Client: A leucine on one of the target's helices sits in the middle of this site, with two binder helices against it. The target is odorant binding protein 23 from Cucujiformia, and the binder is an 81-residue minibinder.

Target sequence: MKYFPHLCLCLIFFELSEAAMSEAQLKAAVKLVRNMCQPKSKATNEDIEKMHHGDWNIDRTAMCYMHCALNSNKLITKENVFNRDYAITLAEKNLPTALKTASIEAANLCKDSAKTLDDKCVAAYEISKCLYESNPEKYFLP

Starting design: NSEEFLDAVIDVLRVLIEPLKAAEDDGDDGDSEEAHHLRERLKVLLREVEEAKENGASDEEVEEIRAAFEALLFMYRQFAQ

Co-folded model of the target and the binder:
């Protein structure tokens, strides 16, 4: 039966990959979130690159892009607050070892980083900027 | 060969996407939202794999698809627990 061999192989690989993601898998997952969120927000490549290099003087479209990215991982709540506890849970379960400690430290530092709670895009910007500034070398958001 | 791998990925992605529709529609708020985001990621990857197959994927593109597929299977397993 054609689909049983495919399903069995995927289940076996699925079980073998229960450990945290590799850095290559994380990079690919992050790129997939970018490919999902960039068209929805119309964020420019320039603004995304600026954020990765510490220049947070960006257009609103990139802030809404960051909302899409955080929301797709349940890292920002309906109240536009950073979901620190879930961020720590994801970091412990999913992140490669090299990023785990830095990400947990950043999450704790940024628990109250969203100040503009009536604007989801600005709140997401505030959270993302805090996470970057906490450890620029370990920043891996889309 | 890489064409056979891409065909297998396409087949698996299509199989995974359909049951997540039910979880998205019938699950509680937390499960429904998680199913939605996972289903969206699977659909984006499916489109990318179909395009790569049609246009002829480089070795680098095949390896990126493999990593993305493995990451989504990891997320799918966590959702199904």
């Amino acid at each position: 039966m054609k689909y049983f061999p495919h399903l069995c192989l995927c289940l076996i690989f699925f079980e073998l990959s229960e450990a945290a993601m590799s850095e290559a898998q994380l990079k690919a997952a992050v790129k997939l979130v970018r490919n999902m969120c960039q068209p929805k927000s119309k964020a420019t490549n320039e603004d995304i690159e600026k954020m990765h290099h510490g220049d947070w003087n960006i257009d609103r479209t990139a802030m809404c892009y960051m909302h899409c990215a955080l929301n797709s991982n349940k890292l920002i709540t309906k109240e536009n607050v950073f979901n620190r506890d879930y961020a720590i849970t994801l970091a412990e379960k999913n992140l490669p070892t090299a990023l785990k400690t830095a990400s947990i430290e950043a999450a704790n530092l940024c628990k109250d980083s969203a100040k503009t709670l009536d604007d989801k895009c600005v709140a997401a910007y505030e959270i993302s900027k805090c996470l970057y500034e906490s450890n620029p070398e370990k920043y891996f958001l889309p | 060969n890489s064409e056979e791998f891409l065909d297998a990925v396409i087949d698996v992605l299509r199989v995974l996407i359909e049951p997540l529709k039910a979880a998205e529609d019938d699950g509680d708020d937390g499960d429904s939202e998680e199913a939605h985001h996972l289903r969206e990621r699977l659909k984006v990857l499916l489109r990318e794999v179909e395009e790569a197959k049609e246009n002829g994927a480089s070795d680098e593109e095949v390896e990126e698809i493999r990593a993305a597929f493995e990451a989504l299977l990891f997320m799918y397993r966590q959702f199904a627990q």

Consultant: That is Leu32. All structures and outcomes here are computed predictions, and no binding has been measured. Each trial is compared with the reference, the best design so far.

Client: What does E48K do, in the binder's second helix?

Consultant: Predicted affinity is much lower. Glu48 hydrogen-bonds to target Asn35, whereas the lysine variant has no reliable pose. A positive charge may be unwelcome near target Lys31.

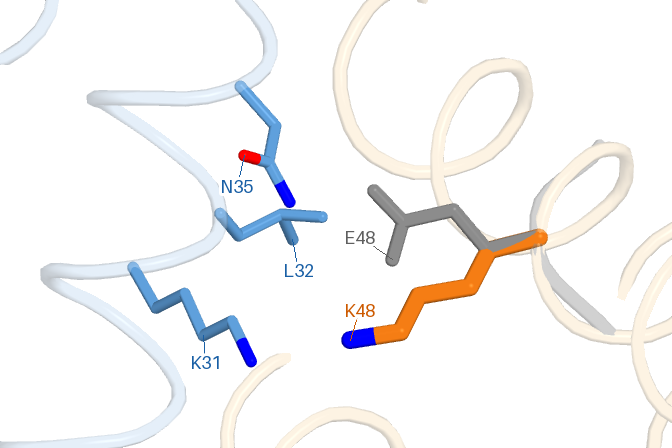
E48K overlaid on the reference pose, old side chain gray and new orange, with target Lys31, Leu32 and Asn35 in blue. Dashes in these pictures mark polar contacts in a single prediction; the text counts only contacts that most of the models share.

Client: And E70A, L72M and F74L together, in the third helix?

Consultant: They are predicted to diminish binding sharply. Ala70 loses the glutamate's hydrogen bond to target Gln25, while Met72 still meets target Leu32. Leu74 touches target Ser17 instead of residues 18 to 21 and Asn94. No single swap can be blamed.

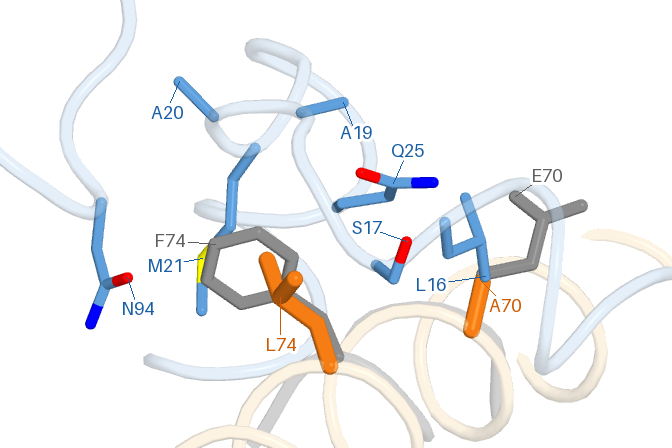
F74L and E70A, with target Ser17, Met21, Gln25 and Asn94.

Client: What about V44I, in the second helix?

Consultant: Expect a much weaker binder. Val44 rests on target Leu32 and Met36; isoleucine shifts to Asn35 and Met36. Binder His37 also loses target Asn71, and binder Arg41 loses Leu32, so the extra bulk may displace the helix.

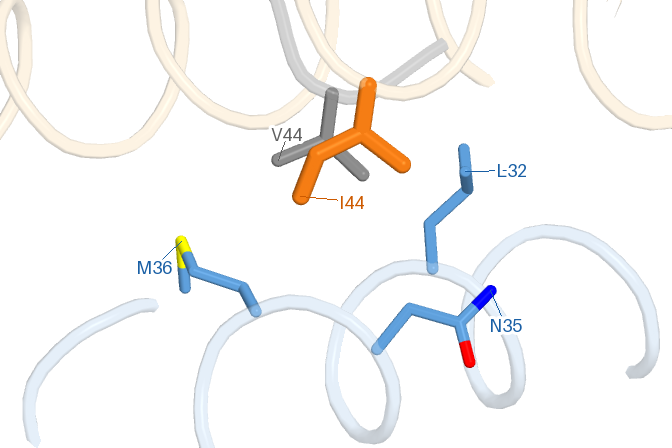
V44I, with target Leu32, Asn35 and Met36.

Client: Suppose V44I comes with E33Y and E48M?

Consultant: Predicted affinity is lower. Tyr33 hydrogen-bonds to target Asn71, which the glutamate only grazes. Met48 trades the bond to target Asn35 for contact with Leu32, and Ile44 keeps only Met36. The drop is smaller than with V44I alone, but neither companion can be singled out.

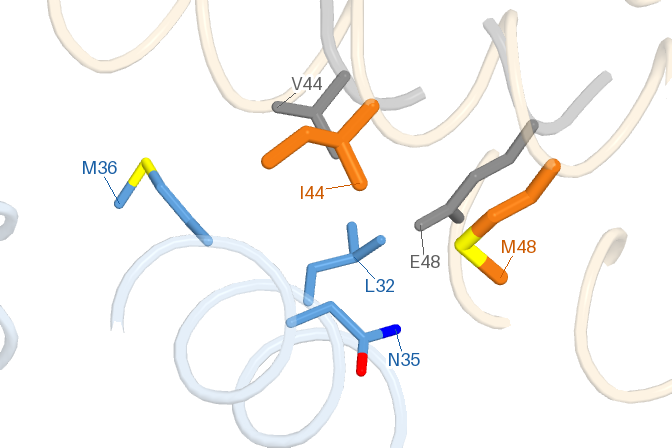
V44I and E48M, with target Leu32, Asn35 and Met36.

Client: How does F74L fare alone?

Consultant: It is predicted to boost binding and becomes the reference. Phenylalanine lies along target residues 18 to 21 and Asn94, while leucine only brushes Leu16, Ala19 and Asn94. Binder Ala67 gains target Gln25, but binder Arg77 loses its salt bridge to Glu18. These contacts do not readily explain the gain.

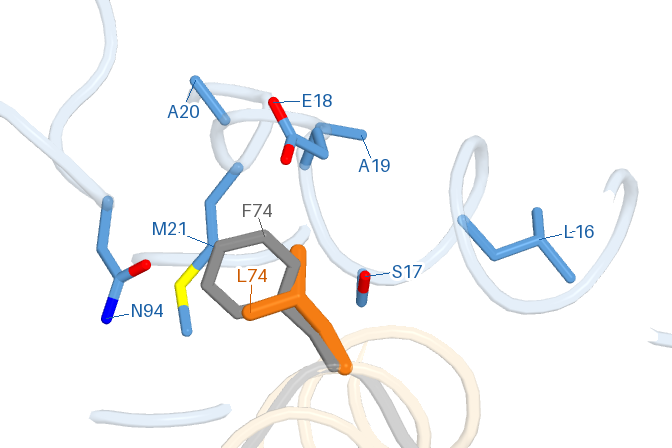
F74L, with target Leu16 through Met21 and Asn94.

Client: And M75F, next door?

Consultant: This is expected to be a far weaker binder. Both side chains touch target Met21, but binder Arg41 stops packing against target Ser72. The rigid ring may fit these surroundings poorly.

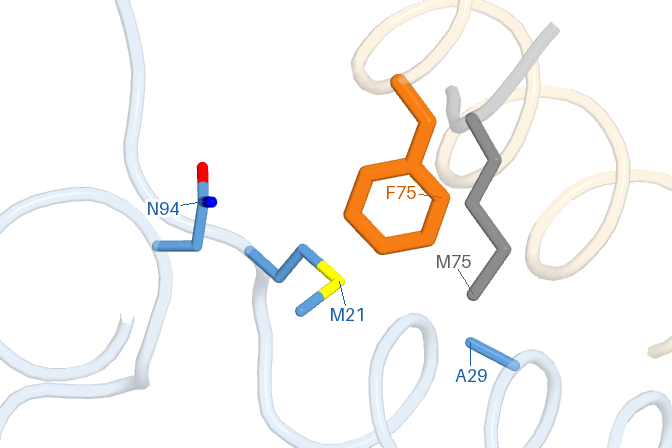
M75F, with target Met21, Ala29 and Asn94.

Client: What happens with E34Q, in the second helix?

Consultant: Predicted affinity is lower. Glu34 forms a salt bridge with target Lys74, whereas glutamine scarcely reaches Lys74 or Tyr86. The two are similar in size, so the charge probably matters.

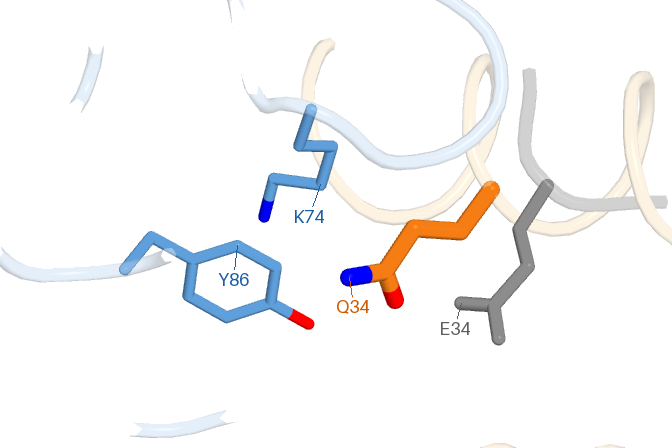
E34Q, with target Lys74 and Tyr86.

Client: What about E70S?

Consultant: It is predicted to diminish binding greatly. Glu70 lies against target Gln25 and hydrogen-bonds to it. Serine may be too short for that, though the variant's pose is uncertain.

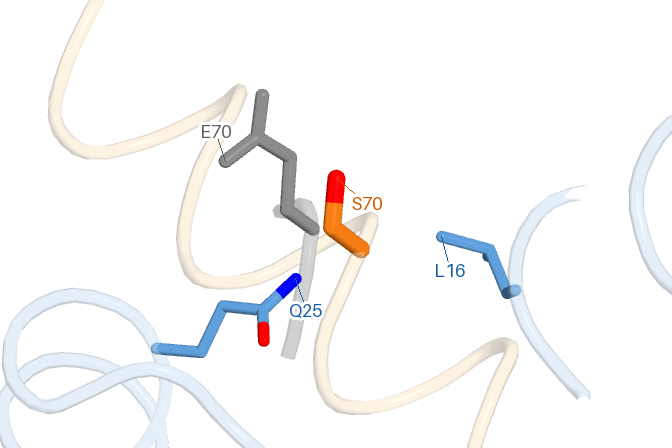
E70S, with target Leu16 and Gln25.

Client: And H37F, in the second helix?

Consultant: This is expected to be a stronger binder, and it joins Leu74 in the reference. Histidine packs only against target Ser72 at this stage; phenylalanine reaches Met36 and Asn71 too. A nonpolar ring plausibly covers the methionine better.

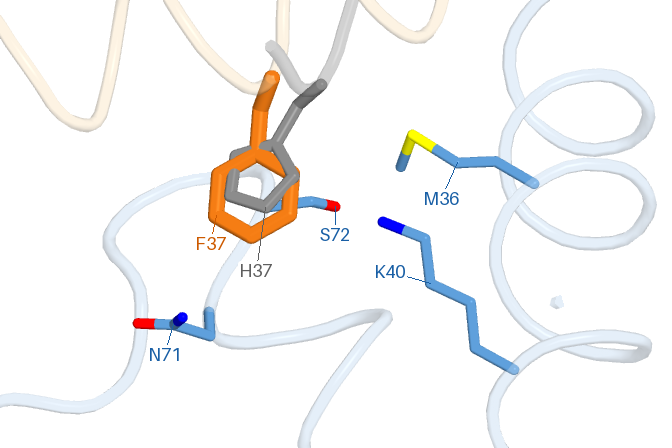
H37F, with target Met36, Lys40, Asn71 and Ser72.

Client: How about E33D, A68L and F69Q together?

Consultant: Predicted affinity falls steeply. In the reference, Glu33 hydrogen-bonds to target Asn71, Ala68 meets Leu32, and Phe69 meets Leu9. The variant cannot be placed reliably, and the shortened acid, added bulk or lost ring could each contribute.

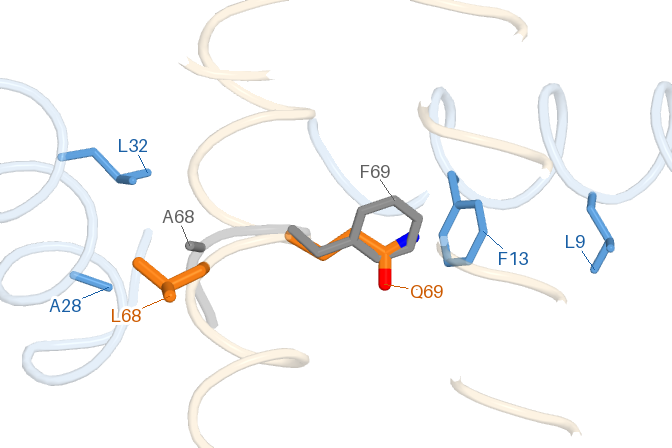
A68L and F69Q, with target Leu9, Phe13, Ala28 and Leu32.

Client: What does R41L do, in the second helix?

Consultant: Predicted affinity is essentially unchanged, so the reference stands. Arginine touches target Met36 and hydrogen-bonds to Ser72 and Asn73. Leucine instead nestles against Leu32, Val33 and Met36. Hydrophobic packing seems to offset the lost bonds.

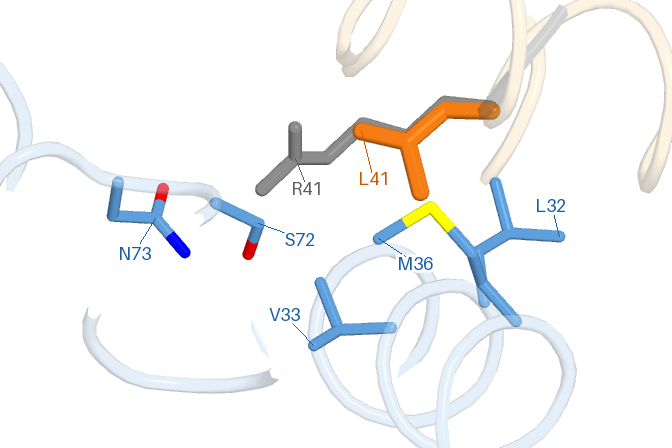
R41L, with target Leu32, Val33, Met36, Ser72 and Asn73.

Client: And M75F, now that Phe37 is present?

Consultant: Again, a much weaker binder is expected. Met75 contacts target Met21, but the phenylalanine variant yields no dependable pose, leaving the cause unclear.

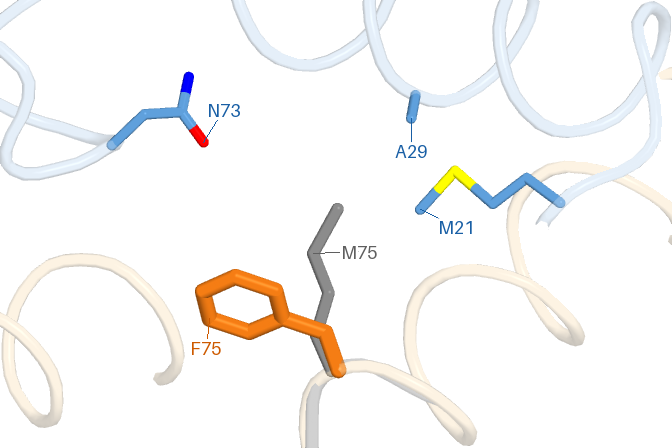
M75F overlaid on the reference pose, with target Met21, Ala29 and Asn73.

Client: What about L74D?

Consultant: Predicted affinity is far lower. Leucine lightly touches target Leu16, Ala19, Met21 and Asn94. With aspartate the pose is unresolved; a negative charge may be poorly accommodated beside these mostly nonpolar residues.

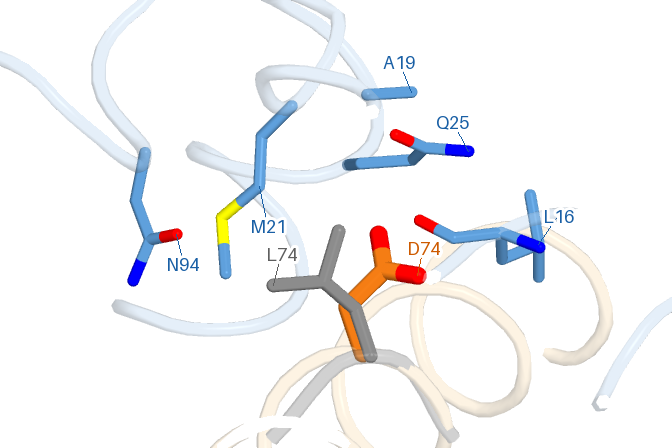
L74D overlaid on the reference pose, with target Leu16, Ala19, Met21, Gln25 and Asn94.

Client: And E34L?

Consultant: It is predicted to diminish binding severely. Leucine cannot make the salt bridge to target Lys74, and no trustworthy pose emerges. As with glutamine, losing the charge is a likely cause.

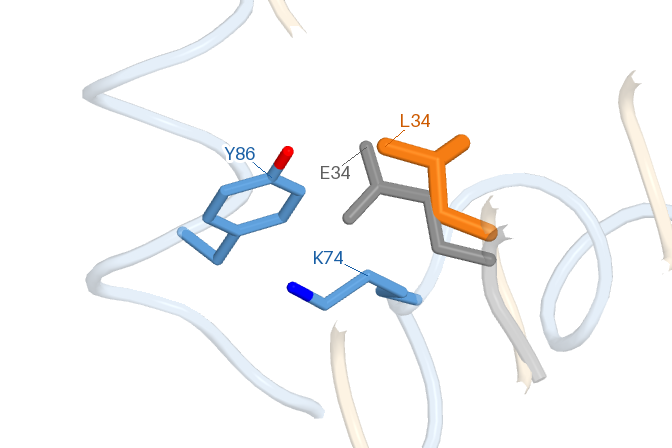
E34L overlaid on the reference pose, with target Lys74 and Tyr86.

Client: How does A68I fare?

Consultant: Expect a much weaker binder, with an uncertain pose. Ala68 already sits against target Leu32, so a larger residue may not fit. That would also agree with the trial containing A68L.

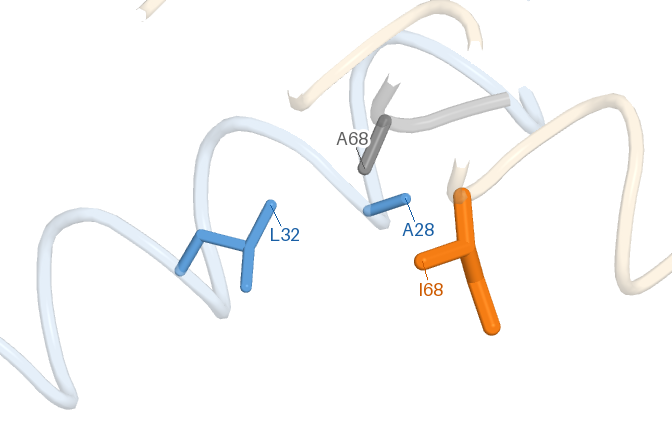
A68I, with target Ala28 and Leu32.

Client: What about R41L, L74R and M75F together?

Consultant: Predicted affinity is higher, and all three enter the reference. Leu41 again exchanges polar bonds for target Leu32, Val33 and Met36. Where leucine makes only light contact, Arg74 packs against target Met21 and Asn94 and hydrogen-bonds to Asn94 and the backbone of Ala19 and Lys93. Phe75 keeps Met21 and adds Ala29. Binder Arg77 gains target Leu16, though binder Phe69, Ala71 and Leu73 lose contacts.

On their own, R41L is neutral and M75F harmful in the predictions, and L74R is untested. The swaps may cooperate, but none can take the credit.

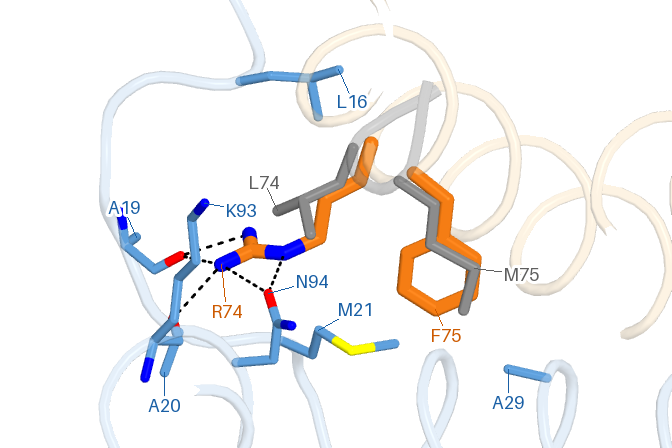
L74R and M75F, with target Ala19, Met21, Ala29, Lys93 and Asn94.

Client: Which design is best overall?

Consultant: That one, carrying H37F, R41L, F74R and M75F relative to the start. Its predicted affinity is much higher than the starting design's, and its interface is modelled with confidence.

Final design: NSEEFLDAVIDVLRVLIEPLKAAEDDGDDGDSEEAHFLRELLKVLLREVEEAKENGASDEEVEEIRAAFEALLRFYRQFAQ

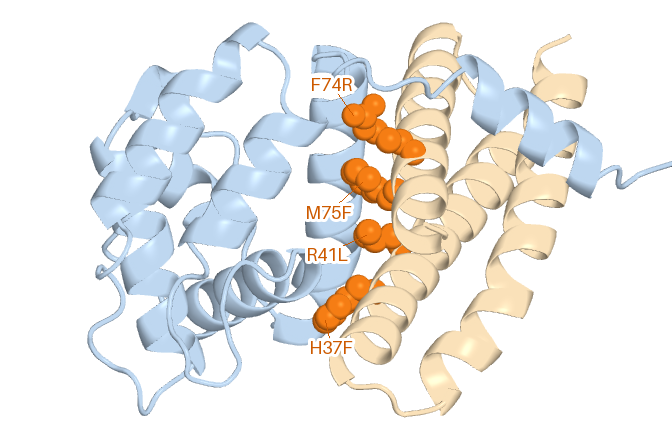
The final complex, target pale blue and binder pale orange, with changed side chains as orange spheres.

Client: So what does this target want from a binder?

Consultant: The predictions favor nonpolar cover for target Leu32, Val33 and Met36, supplied by binder Phe37, Leu41, Val44, Leu45, Ala68 and Leu72. Position 37 suits an aromatic ring, and 41 accepts leucine or arginine, while 44 and 68 do best kept small.

Around that patch, they favor glutamates at binder positions 34, 48 and 70, facing target Lys74, Asn35 and Gln25. Near target Met21 and Asn94, they favor Arg74 with Phe75, a pairing seen only alongside Leu41. Avoid removing the charge at 34, lysine at 48, a short side chain at 70, aspartate at 74, and Phe75 without its companions.